Designing a minibinder against a bacterial acyltransferase

The target is a bacterial acyltransferase, with this sequence: MWRGLFINWLASSPLLVNPVRASLMRLYGIRTTTNGIRPGCYFAGRDVVIGADTFVNYRCFFDGSAPIRIGKKCGIGMEVLFCTSTHIMGSATERAGHVNPQPITVGDGCWIGARSVILPGVTIGDGCVIGAGAVVNKDCAPNGMYAGVPARRVKELPVED

The minibinder started as: GEEEFQRFMRQLQRLLAAYLEKMRKRGYTPEQLERIRSANQFPLSVLRAGHAEEAAAEAARNN

Folding the sequences together gives this model.
Amino acid sequence: MWRGLFINWLASSPLLVNPVRASLMRLYGIRTTTNGIRPGCYFAGRDVVIGADTFVNYRCFFDGSAPIRIGKKCGIGMEVLFCTSTHIMGSATERAGHVNPQPITVGDGCWIGARSVILPGVTIGDGCVIGAGAVVNKDCAPNGMYAGVPARRVKELPVED
Amino acid sequence: GEEEFQRFMRQLQRLLAAYLEKMRKRGYTPEQLERIRSANQFPLSVLRAGHAEEAAAEAARNN
Repeated sequence: MWRGLFINWLASSPLLVNPVRASLMRLYGIRTTTNGIRPGCYFAGRDVVIGADTFVNYRCFFDGSAPIRIGKKCGIGMEVLFCTSTHIMGSATERAGHVNPQPITVGDGCWIGARSVILPGVTIGDGCVIGAGAVVNKDCAPNGMYAGVPARRVKELPVED
Repeated sequence: GEEEFQRFMRQLQRLLAAYLEKMRKRGYTPEQLERIRSANQFPLSVLRAGHAEEAAAEAARNN
């Protein structure tokens, strides 16, 4: 506990260059080969995988109460929230019922816009673009642009060059 | 253990050195490079101190 909290707190520091930051994240238990994690990111849980050549911009939050998997060659915009925590909806007297964390999966080659929110249980297919500020509450089929609150598919993206 | 930690710390210093060499080739001045080098040493010194505290605490429990 002490070592994990200490490392995660230190790794967020803007004083560290990216490769050193990534190494501290790996010591904490984050599984990744990328060195492209910017300062200010927080990992509340350790069950996070970030694929090769993925870039994670400033101040992203990885809840991690259930697995988070991010594929290769993704661009994660600043202040993106990966929220795996949720509850079974309860009665009118206590809406947040029993805890029910659900995983998040992001495919390869995705571009997730700044300040978007990825909700529990969501799978984003390969090659998706998520607009800045979007709230993604449902799975995203591959090669689509999704935007808005709640996010919806607004454009088909090319699969081949 | 202590050997693993020291190996890890040496790896971090090598990564920092490689990063600074890349920045030098991209035109960073010696002053800019030294600023980056110095900034990285503070979090690493805190990590080293935390390791030393954990090792001391384990030794005390095993007595």

Every structure and binding outcome described here comes from computational prediction, not from measurement.

The first mutant, F8L, scored above the starting design. The start could not be placed on the target with any confidence, whereas the mutant settled into a pose in which L8, on the binder's first helix, grazed target S23. So faint a contact hardly explains the gain, and removing the bulky ring may have mattered more. F8L became the working design.

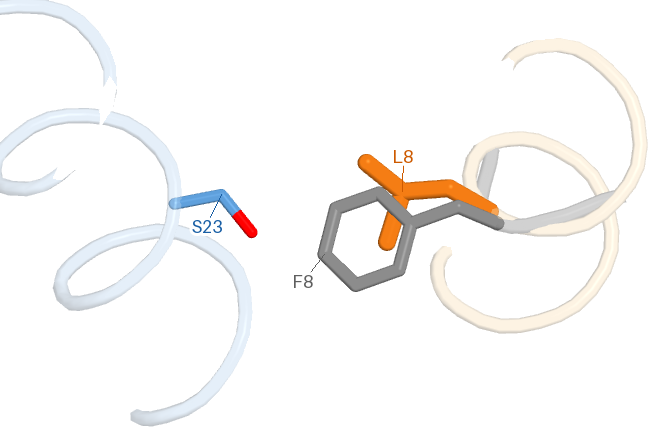
F8L near target S23, with the old binder laid onto the new pose, the old side chain in gray, the new one in orange and the target in blue. In every panel, a dashed line is a polar contact in that particular model; the text counts only contacts that most of the models share.

P43A, in the binder's second helix, was predicted to improve binding greatly. The proline had rested against target L10, L16 and L24, and alanine kept L16 and L24, so added contact was not the explanation. Proline lacks the backbone NH that a helix uses for hydrogen bonding, and alanine probably steadied the helix while staying small enough to fit among the leucines. The substitution was carried forward.

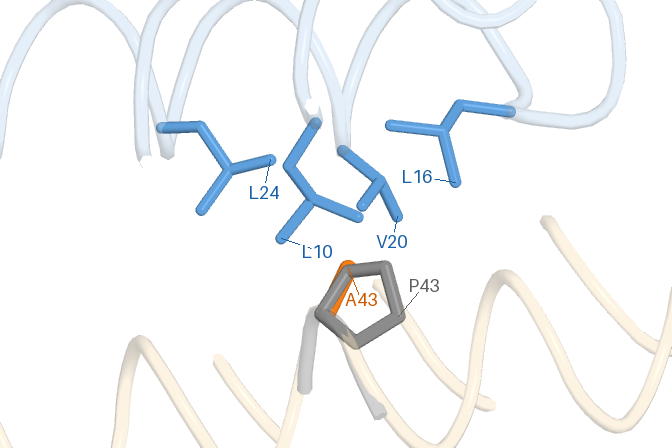
P43A with target L10, L16, V20 and L24.

F42V was predicted to be neutral. The binder's phenylalanine had reached both F6 and L10 on a target helix, while valine reached only L10. Contact with F6 thus seemed dispensable, but with nothing gained, the working design kept F42.

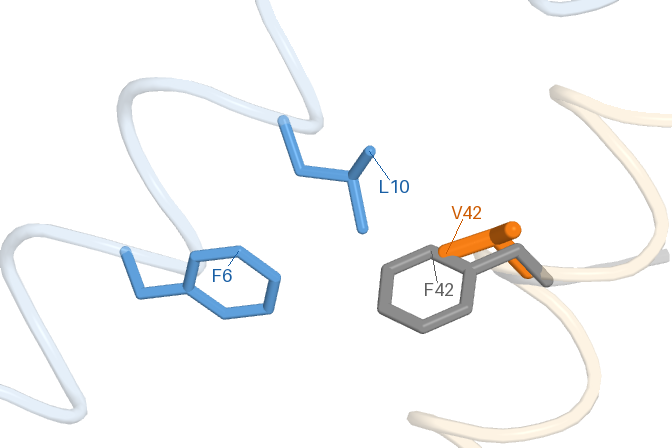
F42V with target F6 and L10.

The double mutant A43W/G50V scored far below the working design and had no reliable pose. Binder A43 had been tucked against target L16 and L24, and G50 had lightly brushed target R3 and L27. Both substitutions added bulk where the helix ran close to the target, so crowding is plausible, though this mutant could not show which was responsible.

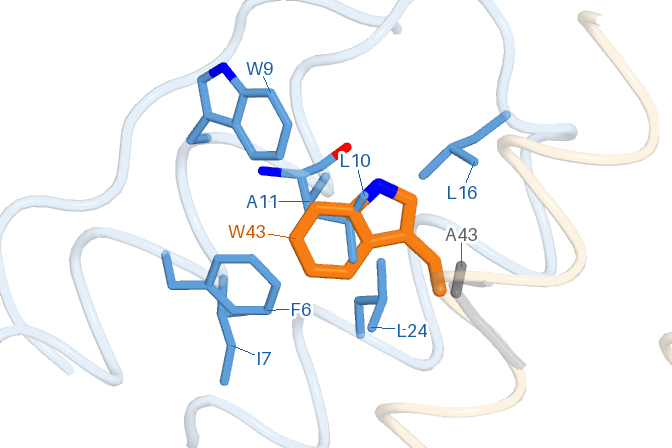
A43W laid onto the earlier design's pose, among target residues including L10, L16 and L24.

A39Q was expected to hurt binding badly. Glutamine still lay against L15 in the target's loop, as alanine had, but the whole binder shifted. Binder F42 and A43 picked up target L15, and binder Y19 met target P19. Meanwhile binder L12 came away from target P19 and V20, and F42 from target F6. In this background the longer side chain apparently favored a poorer arrangement, and A39 stayed.

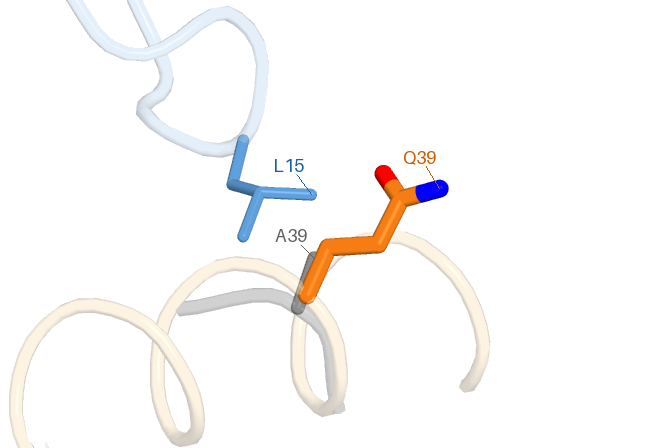
A39Q beside target L15, with the old binder laid onto the new pose.

With L47W, the design was expected to be a much weaker binder. The leucine had nestled against S23, L24 and L27 on a target helix. Tryptophan kept S23 and L27 but lost L24, and although binder A43 gained target L10, binder L12 lost target V20. The broad, rigid ring probably could not seat itself as leucine did, and disturbed the packing of the other binder helix too.

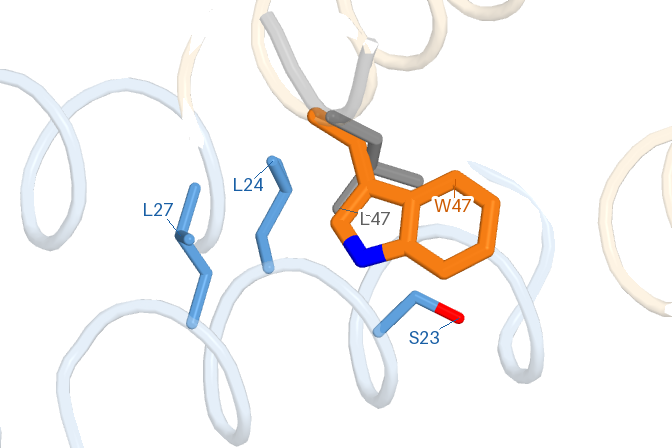
L47W with target S23, L24 and L27.

A43R was predicted to be strongly deleterious. Alanine's snug contact with target L16 and L24 gave way to a complex that could not be modelled with confidence. Arginine is long and charged, and a tight space lined with leucines would likely offer it neither room nor a partner for its charge.

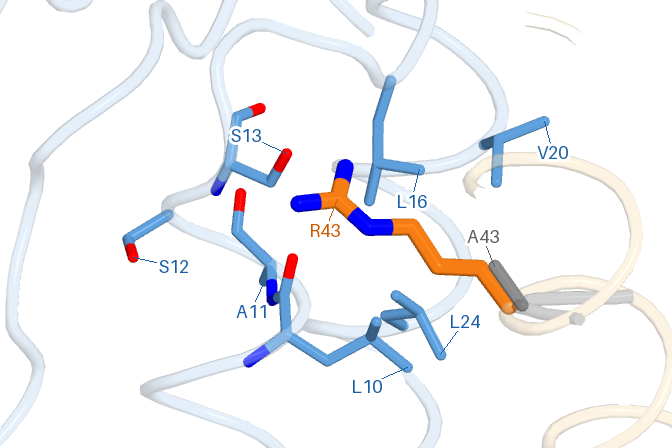
A43R laid onto the earlier design's pose, among target residues including L10, L16, V20 and L24.

A57E scored about level with the working design and was not kept. Neither alanine nor glutamate made lasting contact with the target from this position late in the second helix, which probably explains why the added charge mattered so little.

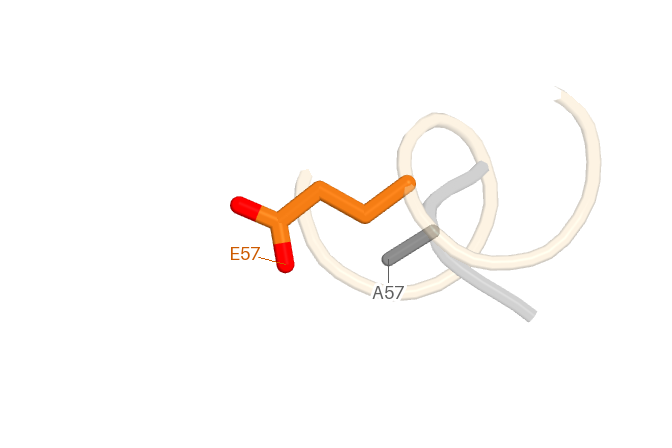
A57E, with no target residue close enough to be drawn.

The pair A39S/F42Y was predicted to impair binding severely, and it left no dependable pose. Binder A39 had lain against target L15, and F42 against target F6 and L10. Each substitution added a hydroxyl at a hydrophobic contact, where shedding water is costly without a hydrogen bond in return. Either or both could have caused the loss.

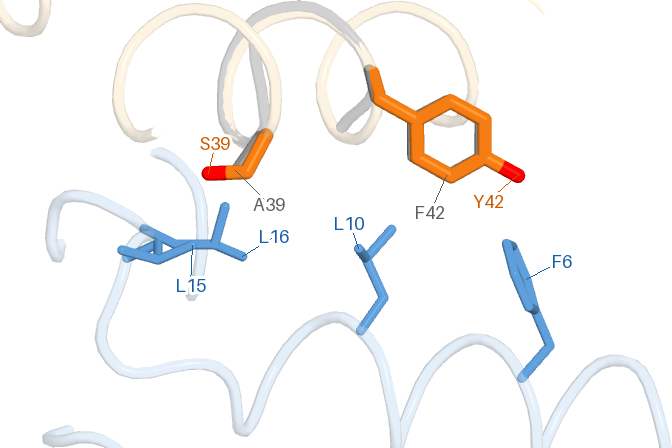
A39S/F42Y laid onto the earlier design's pose, with target F6, L10, L15 and L16.

A43N scored far below the working design, again with no trustworthy placement on the target. Asparagine is much smaller than arginine or tryptophan, but it brought a polar amide to the spot where alanine had met target L16 and L24, and it is a poor helix former. Taken together, the mutants at this position suggested a need for something small, nonpolar and comfortable in a helix.

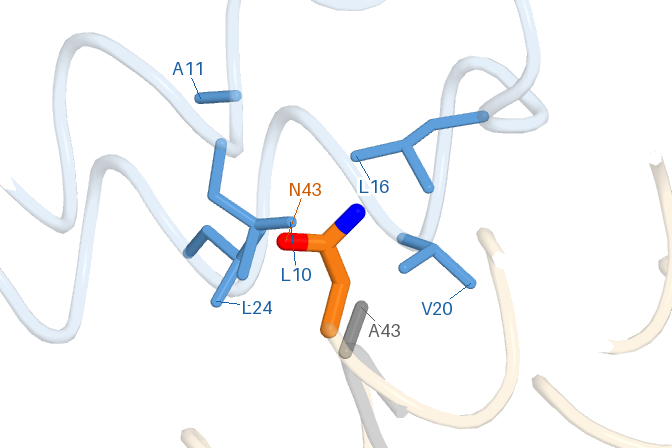
A43N laid onto the earlier design's pose, with target L10, A11, L16, V20 and L24.

L16R, on the binder's first helix, was expected to hurt binding. The leucine had only skimmed target V17, and arginine made no consistent contact at all. That small loss may not be the whole explanation, since a charged group could also be unwelcome beside this hydrophobic stretch of the target.

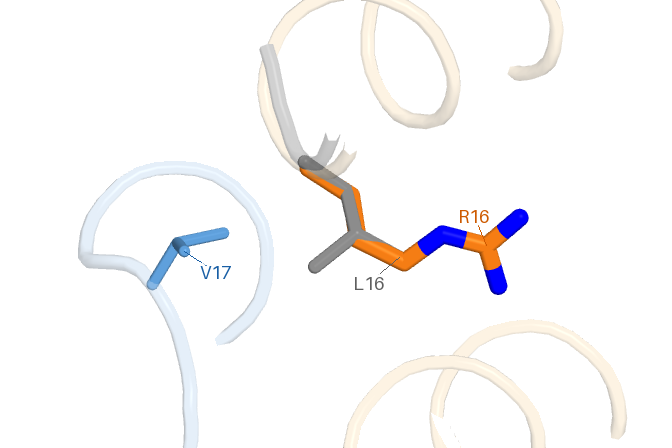
Binder substitution L16R near target V17.

L8R made no appreciable difference to predicted binding, although arginine gave up the leucine's faint contact with target S23. This supported the idea that the earlier gain at binder position 8 came from removing phenylalanine more than from anything leucine touched. The working design retained L8.

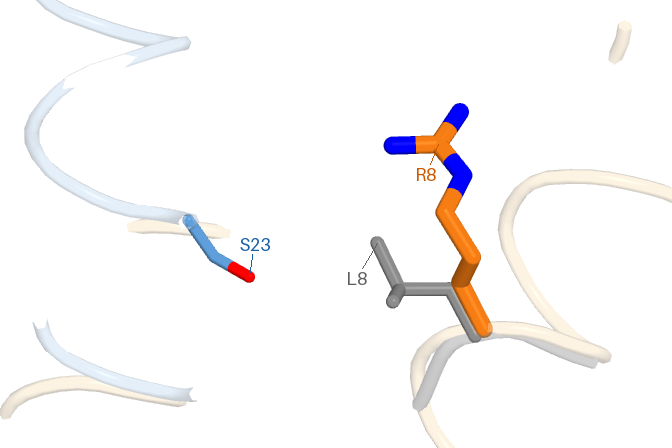
L8R near target S23.

N40M was predicted to be highly deleterious. The binder's asparagine had hydrogen bonded to the backbone of target L15 and V17 while lying against target L16 and V17. With methionine, no convincing pose emerged. Its side chain can pack against nonpolar groups but cannot replace the amide's hydrogen bonds, which suggests that these bonds fixed the binder's position on the loop.

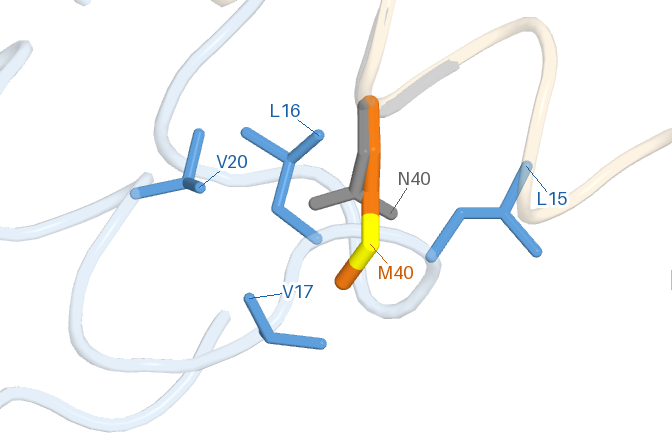
N40M laid onto the earlier design's pose, with target L15, L16, V17 and V20.

L15F/A39F was predicted to be neutral. At binder position 15, phenylalanine kept the contact with target P19 and added V17. At position 39, it spread from target L15 to L10, S13 and L16 as well, while binder A43 lost target L16. The rings were accommodated, but their wider contacts brought no net benefit, and the pair was not adopted.

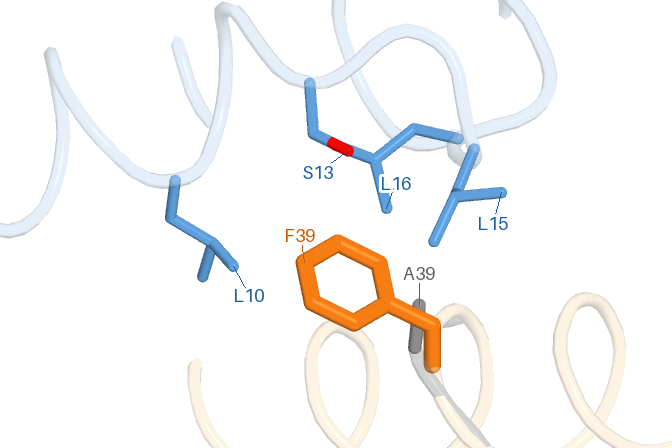
A39F with target L10, S13, L15 and L16.

F42L scored about the same as the working design. Like valine before it, leucine held on to target L10 and let go of F6, and this time binder V46 also lost target L10. Position 42 seemed content with hydrophobic side chains of several sizes, and F42 remained.

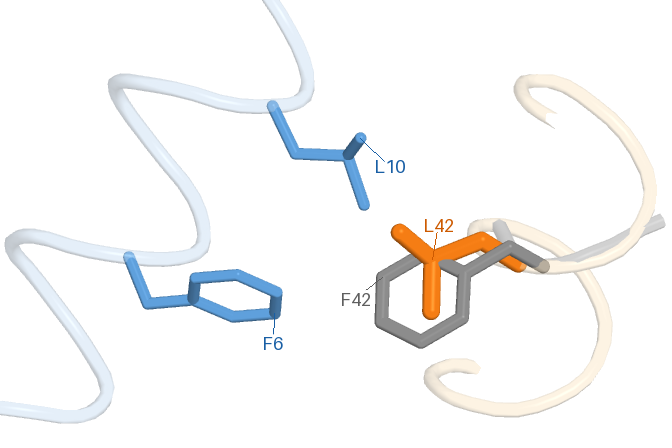
F42L with target F6 and L10.

The binder double mutant L15S/L16I was predicted to improve binding. At position 15, leucine's packing against target P19 became a light touch of serine on V17 and P19. At position 16, leucine's glancing contact with target V17 was replaced by isoleucine packing against V20. The first helix may have sat more comfortably with less bulk at one position and a firmer hydrophobic contact at the next, but neither substitution was tested alone. Both entered the working design.

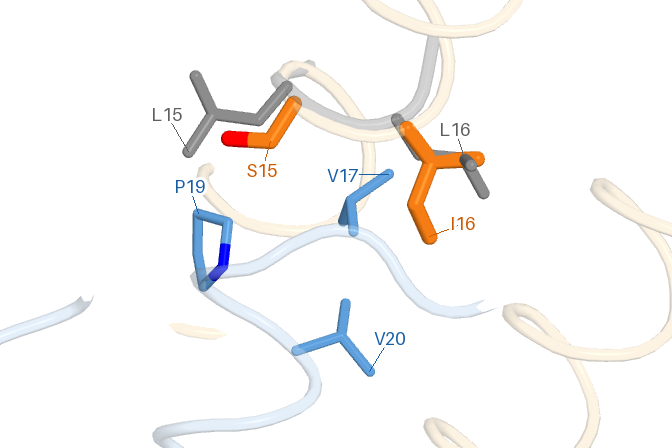
Binder substitutions L15S/L16I with target V17, P19 and V20.

A39Q, tried on this updated design, was predicted to be neutral. Glutamine kept alanine's contact with target L15 and formed a hydrogen bond to target S13, while binder A43 lost target L16, perhaps an even trade. The same substitution had scored far worse before L15S/L16I, so its predicted effect depended on the rest of the binder. It was not carried forward.

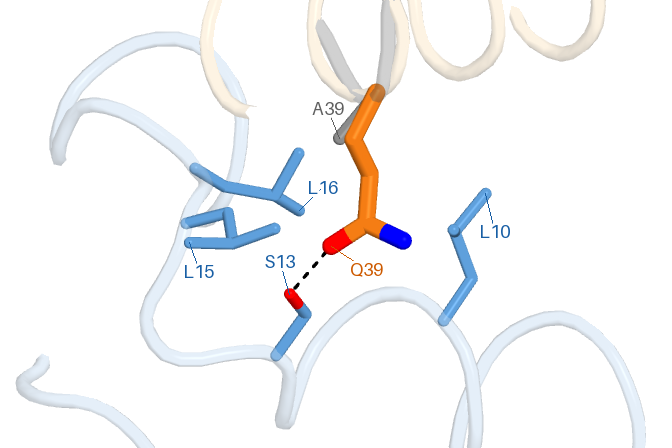
A39Q with target L10, S13, L15 and L16.

A39Q/A55V was expected neither to help nor to hurt. Q39 again hydrogen bonded to target S13, this time lying against both target L15 and L16, and binder A43 again lost target L16. Binder position 55 stayed clear of the target as either alanine or valine, consistent with an outcome like that of A39Q alone. The working design was unchanged.

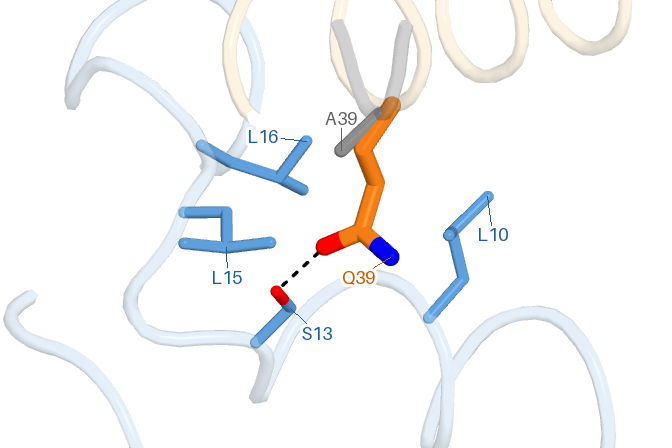
A39Q from the A39Q/A55V mutant, with target L10, S13, L15 and L16.

The best design overall therefore carried F8L/L15S/L16I/P43A. It scored far above the start and had a confidently predicted interface. Its sequence was: GEEEFQRLMRQLQRSIAAYLEKMRKRGYTPEQLERIRSANQFALSVLRAGHAEEAAAEAARNN

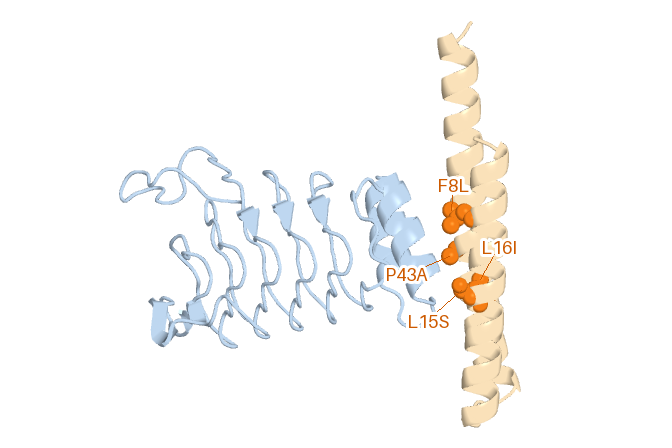
The whole final complex, with the target in pale blue, the binder in pale orange and the side chains that differ from the start as orange spheres.

For this target, the predictions favor closely fitted hydrophobic packing around a polar anchor. The anchor is binder N40, whose amide hydrogen bonds to the backbone of target L15 and V17. Around it, the second helix needs a small, nonpolar, helix-friendly residue at 43 against target L16, and is better served by leucine than tryptophan at 47 against target S23, L24 and L27. Position 42 accepts phenylalanine, leucine or valine against target L10. Alanine suits position 39 beside target L15, where larger residues were tolerated only alongside changes in the first helix.

That first helix covers target V17, P19 and V20 through binder L12, I16 and Y19, and the predictions favor serine at 15 paired with isoleucine at 16. Binder V46 rests on target L10 and L24, and binder E53 forms a salt bridge with target R3, although L12, Y19, V46 and E53 were never varied.

The predictions argue against replacing the N40 amide with a hydrophobic group, against proline or a large or polar residue at 43, and against tryptophan at 47, arginine at 16 and phenylalanine at 8. The pairs A39S/F42Y and A43W/G50V are also disfavored. Extra contact alone was not enough to improve a design, and the models leaned toward side chains that fit the space available and suit the helix carrying them.